Our target is the transcriptional regulatory protein DegU from Halomonas.

Target sequence: MIKVLVVEDHAFMRDMLQEFIDQEEDLEVCETVESGEVALESLKEMTPDLVLVDLSLGGINGLDLIKSIKVKYPAMKCAILSGHGERHYVDQAFEAGAEGYILKGDPDELPGSIRQMMQGRRYVSKTL

Starting binder: QRRRRRRAGFGISEEELERLRARLRERGGVTRETLSALIQAYFAIQTGDVETYERSIERIRRRQ

Structure prediction before any mutation:
Amino acid sequence: MIKVLVVEDHAFMRDMLQEFIDQEEDLEVCETVESGEVALESLKEMTPDLVLVDLSLGGINGLDLIKSIKVKYPAMKCAILSGHGERHYVDQAFEAGAEGYILKGDPDELPGSIRQMMQGRRYVSKTL
Amino acid sequence: QRRRRRRAGFGISEEELERLRARLRERGGVTRETLSALIQAYFAIQTGDVETYERSIERIRRRQ
């Protein structure tokens, strides 16, 4: 069972992502949190296999969150889920330490992308 | 932030998607394909992509 922490500040998207990921037999959302600050607190008490981070968080943005996670938990796998398809965001995500960059416009790629990142591969949405 | 609920220039709001999902849940749950389409529709609202929104809604309606 691959455990995913979802960081997303919009309740509708947060709930949909949980229900979507949980339909996979080998994936489970272990917690959803609404902010980067809450994510950092949760990581003190739990160890997900991957942290899925919305790029456009209202407080700590997704790139800065990944940087913070990687400082404290260098082996923690992180991926960006984003509505932005510009290449410079992809580059910035990998510079921050992300293992993947998945577009919200391509949600069907998300389960397979998680599996690939668990195998030690980088993932970028196919339309990039 | 409140403008996003009125948004995208084509008169569709996140609130309408929330109501659609709630109705679908009352009917016995939401399939993986329907969740995928709801996520795409939400994203289409954020980017103003009317064509993607309409296709996503049609995907949902075809499963009913």

The structures and binding effects we discuss may be plausible, but all are computed and none is measured.

## Variant 1: positions 32 and 38

We begin with glutamate in place of the binder's Arg32 and glutamine in place of Leu38. Arg32 touches the target's Phe20 and Gln23 and forms a salt bridge with its Glu24, while Leu38 rests against target Met16. The predicted binding verdict is strongly unfavorable, and no reliable pose emerges. Charge repulsion from Glu24 or a polar group beside Met16 could be responsible. We keep the starting design as the current lead.

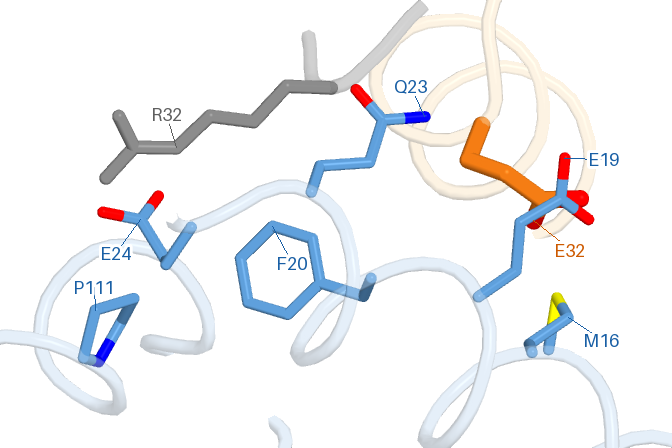
Glutamate in place of Arg32, overlaid on the earlier pose near target Phe20, Gln23 and Glu24, with the old side chain gray, the new one orange and target residues blue. Only one of the repeated predictions is pictured each time, with dashes for its possible hydrogen bonds; some don't hold up in repeat predictions, and the text doesn't count them.

## Variant 2: positions 18 and 31

Next, the binder gets leucine in place of Glu18, which touches target Phe12, and serine in place of Thr31, which grazes target Gln23. The modelled bond is about as strong as in the current lead. Both contacts persist, though binder Arg21 leaves Phe12. These positions seem tolerant, and neither substitution is kept.

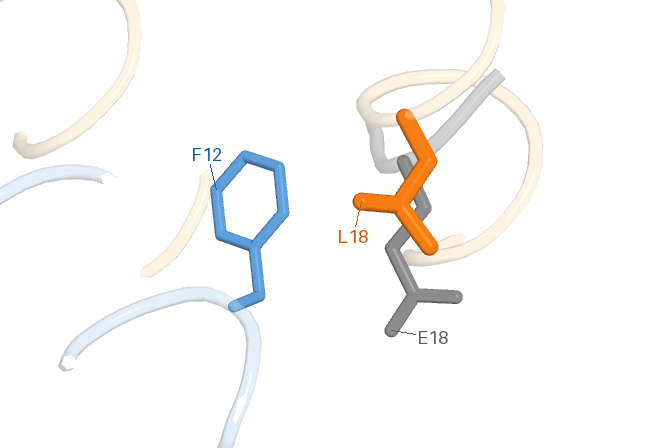
Leucine in place of Glu18, beside target Phe12.

## Variant 3: position 35

Now take phenylalanine in place of the binder's Leu35, which lies against target Glu19, Phe20 and Gln23. This is predicted to hurt binding. The ring also reaches target Met16, but binder Val30 loses its backbone hydrogen bond to Gln23. The extra bulk may disturb the neighboring loop, so leucine stays.

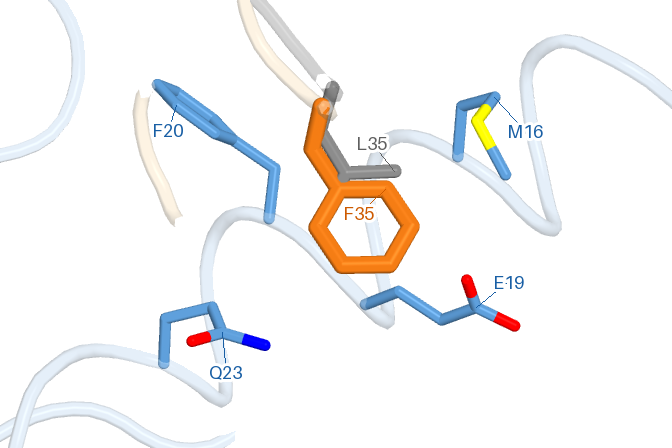
Phenylalanine in place of Leu35, among target Met16, Glu19, Phe20 and Gln23.

## Variant 4: position 32

Here we put serine in place of the binder's Arg32, the residue touching target Phe20, Gln23 and Glu24. The computed verdict is favorable. Serine keeps only the backbone hydrogen bond to Gln23, so the salt bridge is evidently dispensable, although the contacts do not explain the gain. This variant becomes the current lead.

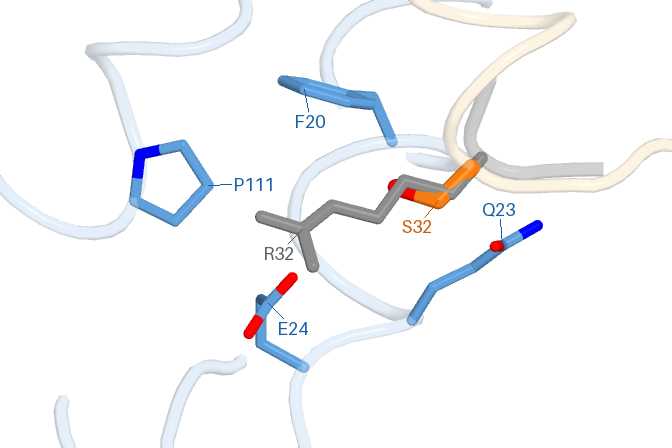
Serine in place of Arg32, near target Phe20, Gln23 and Glu24.

## Variant 5: position 39

Consider alanine in place of Ile39, which reaches from the binder's second helix to target Met13, Met16, Phe20 and Pro107. Predicted binding is far weaker than in the current lead, and the binder finds no dependable placement. A lone methyl group probably leaves this hydrophobic pocket unfilled. We keep isoleucine.

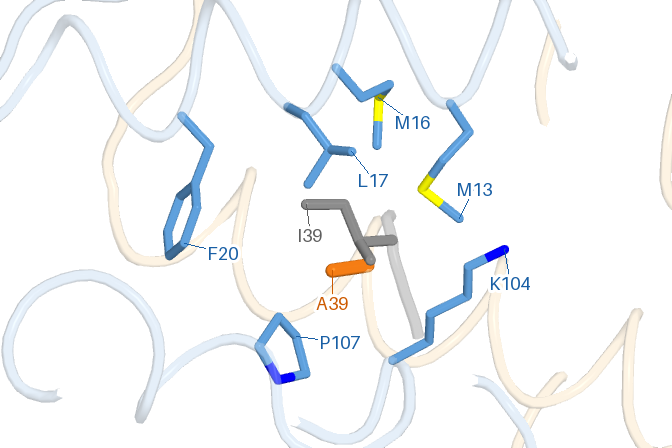
Alanine in place of Ile39, overlaid on the earlier pose among target Met13, Met16, Phe20 and Pro107.

## Variant 6: positions 36 and 39

This variant has alanine in place of the binder's Ser36, which touches target Phe20 and hydrogen-bonds to target Asp108, and phenylalanine in place of Ile39 in the pocket. In the model, the pair hurts binding badly. Ala36 keeps Phe20 but loses the hydrogen bond. Phe39 trades target Met16 and Phe20 for target Leu17 and Lys104, suggesting that the ring fits differently. Either change could matter, and both are dropped.

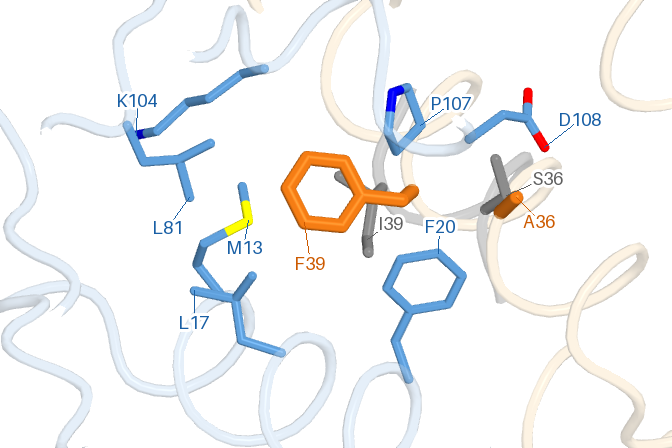
Phenylalanine in place of Ile39 and alanine in place of Ser36, near target Met13, Leu17, Phe20, Lys104 and Asp108.

## Variant 7: positions 30 and 39

We now pair phenylalanine in place of the pocket residue Ile39 with threonine in place of Val30, a binder loop residue whose backbone bonds to target Gln23. The predicted verdict is strongly unfavorable. Thr30 keeps that bond and adds another to target Glu19. Phe39 again leaves target Met16 and Phe20, now reaching target Leu81. The shared ring is the natural suspect, though we never see it alone. The current lead stands.

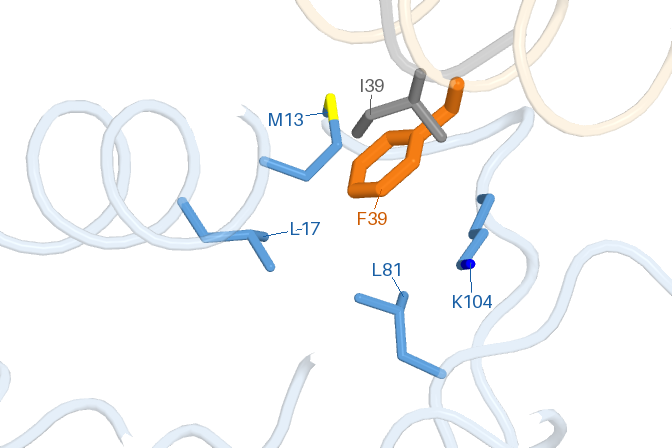
Phenylalanine in place of Ile39, with the old binder overlaid on the new pose, near target Met13, Leu17, Leu81 and Lys104.

## Variant 8: position 42

What about phenylalanine in place of the binder's Tyr42, which sits against target His10, Phe12 and Met13? The computed bond is about as strong as before. Phenylalanine keeps the same neighbors, so the ring probably does the work with little help from the hydroxyl. Tyrosine stays.

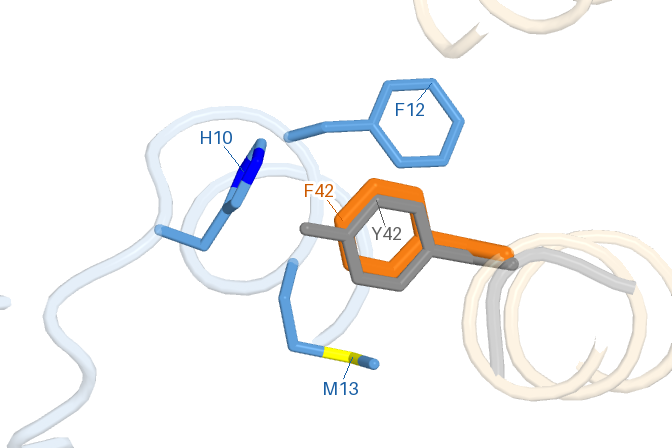
Phenylalanine in place of Tyr42, beside target His10, Phe12 and Met13.

## Variant 9: position 39

Next comes methionine in place of the binder's Ile39, between target Met13, Met16, Phe20 and Pro107. This looks neutral for predicted binding. Methionine retains all those partners and adds target Leu17. A flexible hydrophobic chain of similar volume can apparently adapt to the pocket, but with no gain we keep isoleucine.

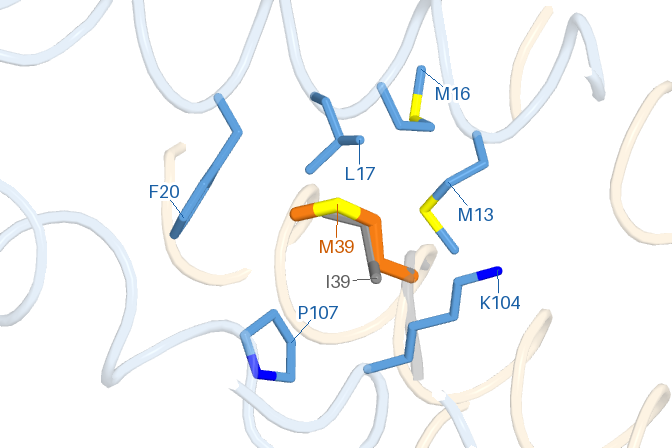
Methionine in place of Ile39, among target Met13, Met16, Leu17, Phe20 and Pro107.

## Variant 10: positions 39 and 59

Here valine goes in place of Ile39 in the pocket, and tyrosine in place of Arg59, which forms a salt bridge from the binder's third helix to target Asp108. The modelled verdict is strongly unfavorable. Val39 keeps target Met13 and Pro107 but falls short of Met16 and Phe20, while Tyr59 makes no lasting contact. An underfilled pocket and a lost charge pair may both contribute. Neither substitution is kept.

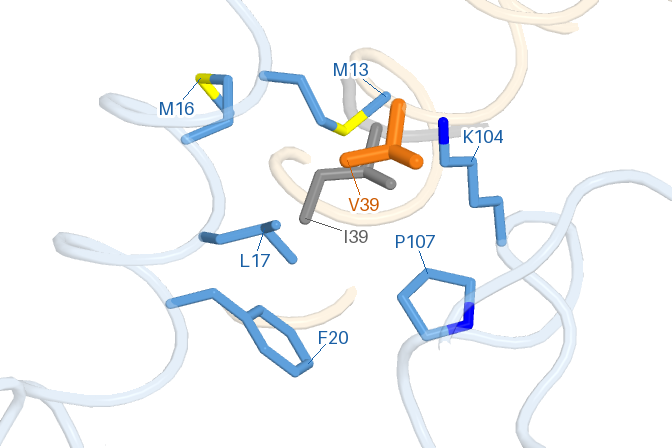
Valine in place of Ile39, near target Met13, Met16, Phe20 and Pro107.

## Variant 11: position 38

Now we try valine in place of the binder's Leu38, which in the current lead only brushes target Met16. Predicted binding is weaker. Valine touches target Phe12 and Met16, yet binder Ser32 loses its bond to target Gln23 and binder Tyr42 leaves target His10. Valine branches close to the backbone and may suit this helix less well. Leucine stays.

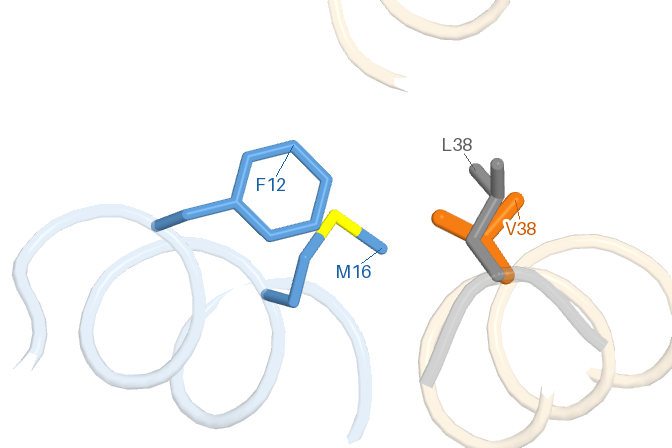
Valine in place of Leu38, beside target Phe12 and Met16.

## Variant 12: positions 18 and 46

Take lysine in place of the binder's Glu18, against target Phe12, together with glutamate in place of Gln46, which skims target His10. The pair is predicted to help binding. Both residues keep those contacts and binder Ile39 reaches target Leu17, while the binder's backbone bonds to target Gln23 disappear. Altered electrostatics might contribute, but the contacts offer no clear explanation, and neither substitution can take the credit alone. Both enter the current lead.

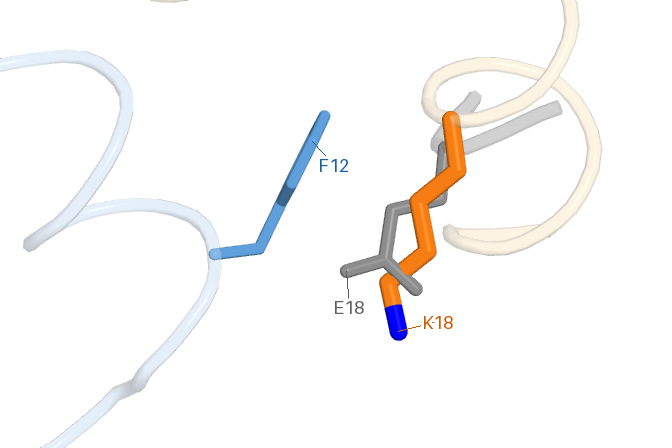
Lysine in place of Glu18, beside target Phe12.

## Variant 13: position 17

In the binder's first helix, we put threonine in place of Leu17, which leans on target Phe12. The computed verdict is strongly unfavorable. Threonine still touches the ring, but binder Glu14 and Lys18 leave it, and binder Arg21 loses its salt bridge to target Glu19. A shorter, more polar residue probably lets this helix settle differently. We keep leucine.

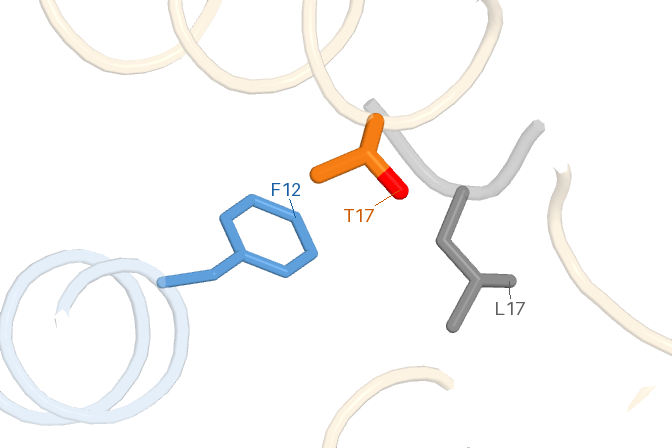
Threonine in place of Leu17, beside target Phe12.

## Variant 14: position 42

We return to phenylalanine in place of the binder's Tyr42, which now touches target Phe12, Met13 and Met16. The modelled bond is about as strong as in the current lead. The ring keeps these partners and adds target His10. Once again the hydroxyl appears optional, and the substitution is not carried forward.

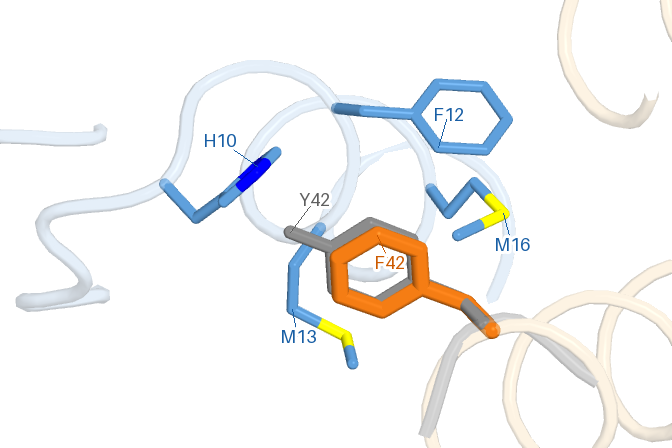
Phenylalanine in place of Tyr42, among target His10, Phe12, Met13 and Met16.

## Variant 15: position 43

One residue along is valine in place of the binder's Phe43, whose ring lies against target Gly83, Lys104 and Gly105. This is predicted to help binding. Valine touches only Lys104, so added contact cannot be the reason. Perhaps a compact side chain sits more easily against these target loops. The current lead now carries Val43.

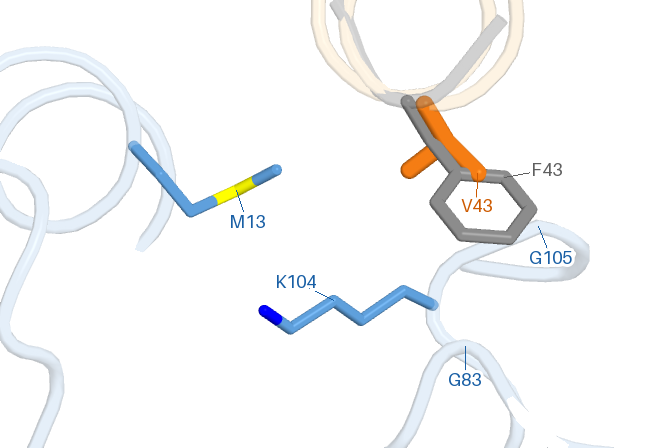
Valine in place of Phe43, near target Gly83, Lys104 and Gly105.

## Variant 16: positions 35 and 42

Here the binder has lysine in place of Leu35, against target Glu19, Phe20 and Gln23, and phenylalanine in place of Tyr42, against target Phe12, Met13 and Met16. The predicted verdict is unfavorable. Lys35 hydrogen-bonds to Gln23, Phe42 trades Met16 for target His10, and binder Arg59 loses its salt bridge to target Asp108. Since Phe42 alone was neutral in earlier leads, the likelier cause is lysine's charge beside a hydrophobic surface. We keep neither.

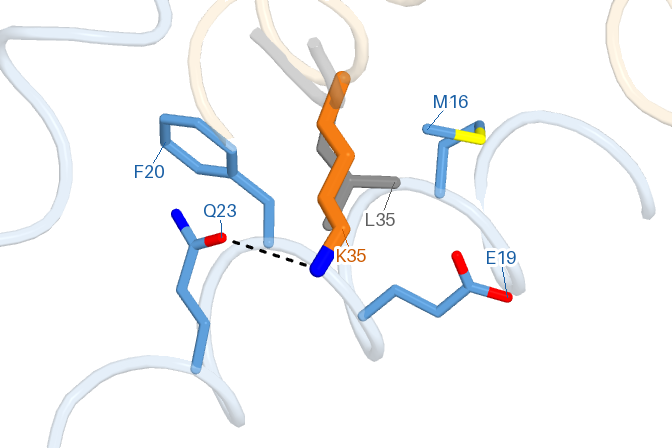
Lysine in place of Leu35, among target Met16, Glu19, Phe20 and Gln23.

## Variant 17: position 14

Now consider lysine in place of the binder's Glu14, another neighbor of target Phe12. Computed binding is about as strong as in the current lead. Lysine has no persistent contact with the target, while binder Val30 and Ser32 regain backbone bonds to target Gln23. Position 14 seems peripheral, and glutamate stays.

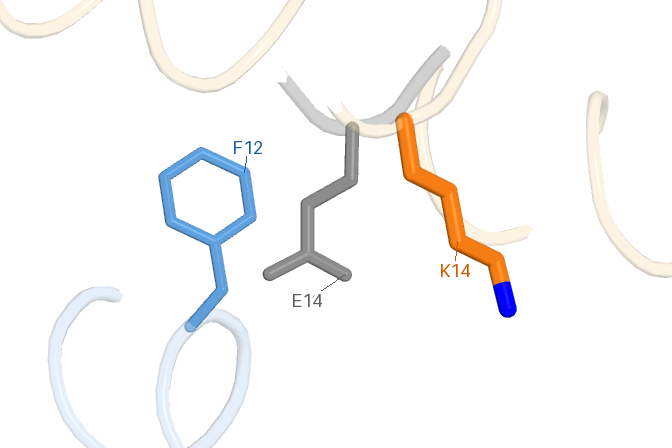
Lysine in place of Glu14, near target Phe12.

## Variant 18: position 39

Next is glutamate in place of the binder's Ile39, surrounded by target Met13, Met16, Phe20 and Pro107. This is predicted to hurt binding severely. The binder shifts, and glutamate abandons those partners for a salt bridge with target Lys104. Burying a charge is costly, and the new pairing apparently cannot replace the hydrophobic fit. Isoleucine stays.

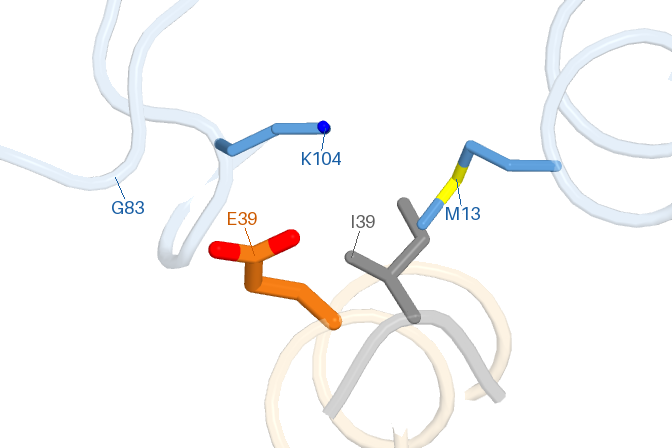
Glutamate in place of Ile39, with the old binder overlaid on the new pose, near target Met13, Gly83 and Lys104.

## Variant 19: positions 30 and 38

This variant puts phenylalanine in place of the binder's Val30, now against target Glu19, and methionine in place of Leu38, lightly touching target Met16. The modelled verdict is unfavorable. Met38 meets Met16 more fully, but Phe30 only grazes target Glu19 and Gln23, and binder Arg21 loses its salt bridge to Glu19. That loss may matter, though we cannot assign it to either substitution. Both are dropped.

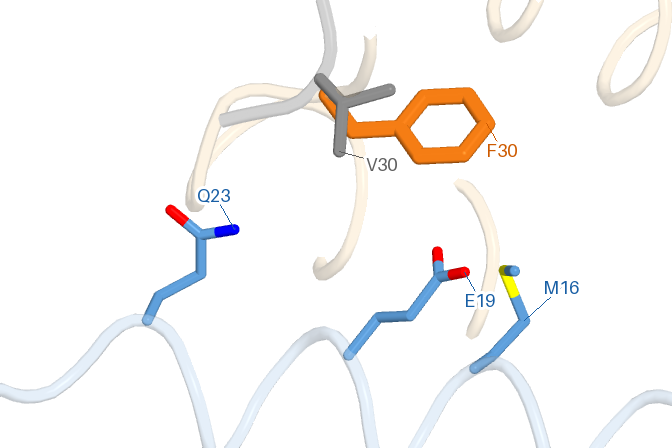
Phenylalanine in place of Val30, near target Met16, Glu19 and Gln23.

## What the predictions favor

The best design is variant 15, carrying Lys18, Ser32, Val43 and Glu46. It is predicted to bind far better than the starting design, with a confidently modelled interface.

Final binder: QRRRRRRAGFGISEEELKRLRARLRERGGVTSETLSALIQAYVAIETGDVETYERSIERIRRRQ

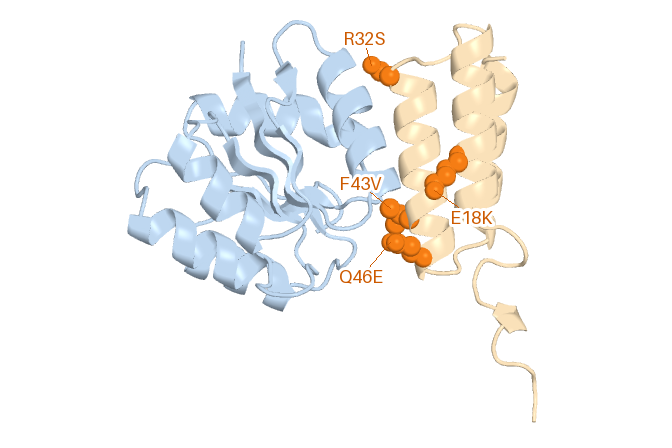
The whole final complex, with the target pale blue, the binder pale orange and the side chains that differ from the start as orange spheres.

Above all, the predictions favor isoleucine or methionine at binder position 39, filling the pocket formed by target Met13, Met16, Phe20 and Pro107. Around it, they favor leucine at binder positions 17, 35 and 38, and tyrosine or phenylalanine at 42, covering the target surface from Phe12 to Gln23. Smaller residues do better at two edge positions, with serine at 32 and valine at 43.

Polar contacts frame this core. Binder Arg21 and Arg25 pair with target Glu19, binder Ser36 and Arg59 engage target Asp108, and binder Gln40 bonds to the backbone of target Gly105, although none of these is tested alone. Binder positions 14, 18 and 31 appear more forgiving.

The predictions argue against alanine or glutamate at binder position 39, and probably valine or phenylalanine too. They also disfavor threonine at 17, valine at 38, and a ring or, probably, a charge at 35. Extra contacts alone are a poor guide here: what the models favor is a well-fitted hydrophobic core.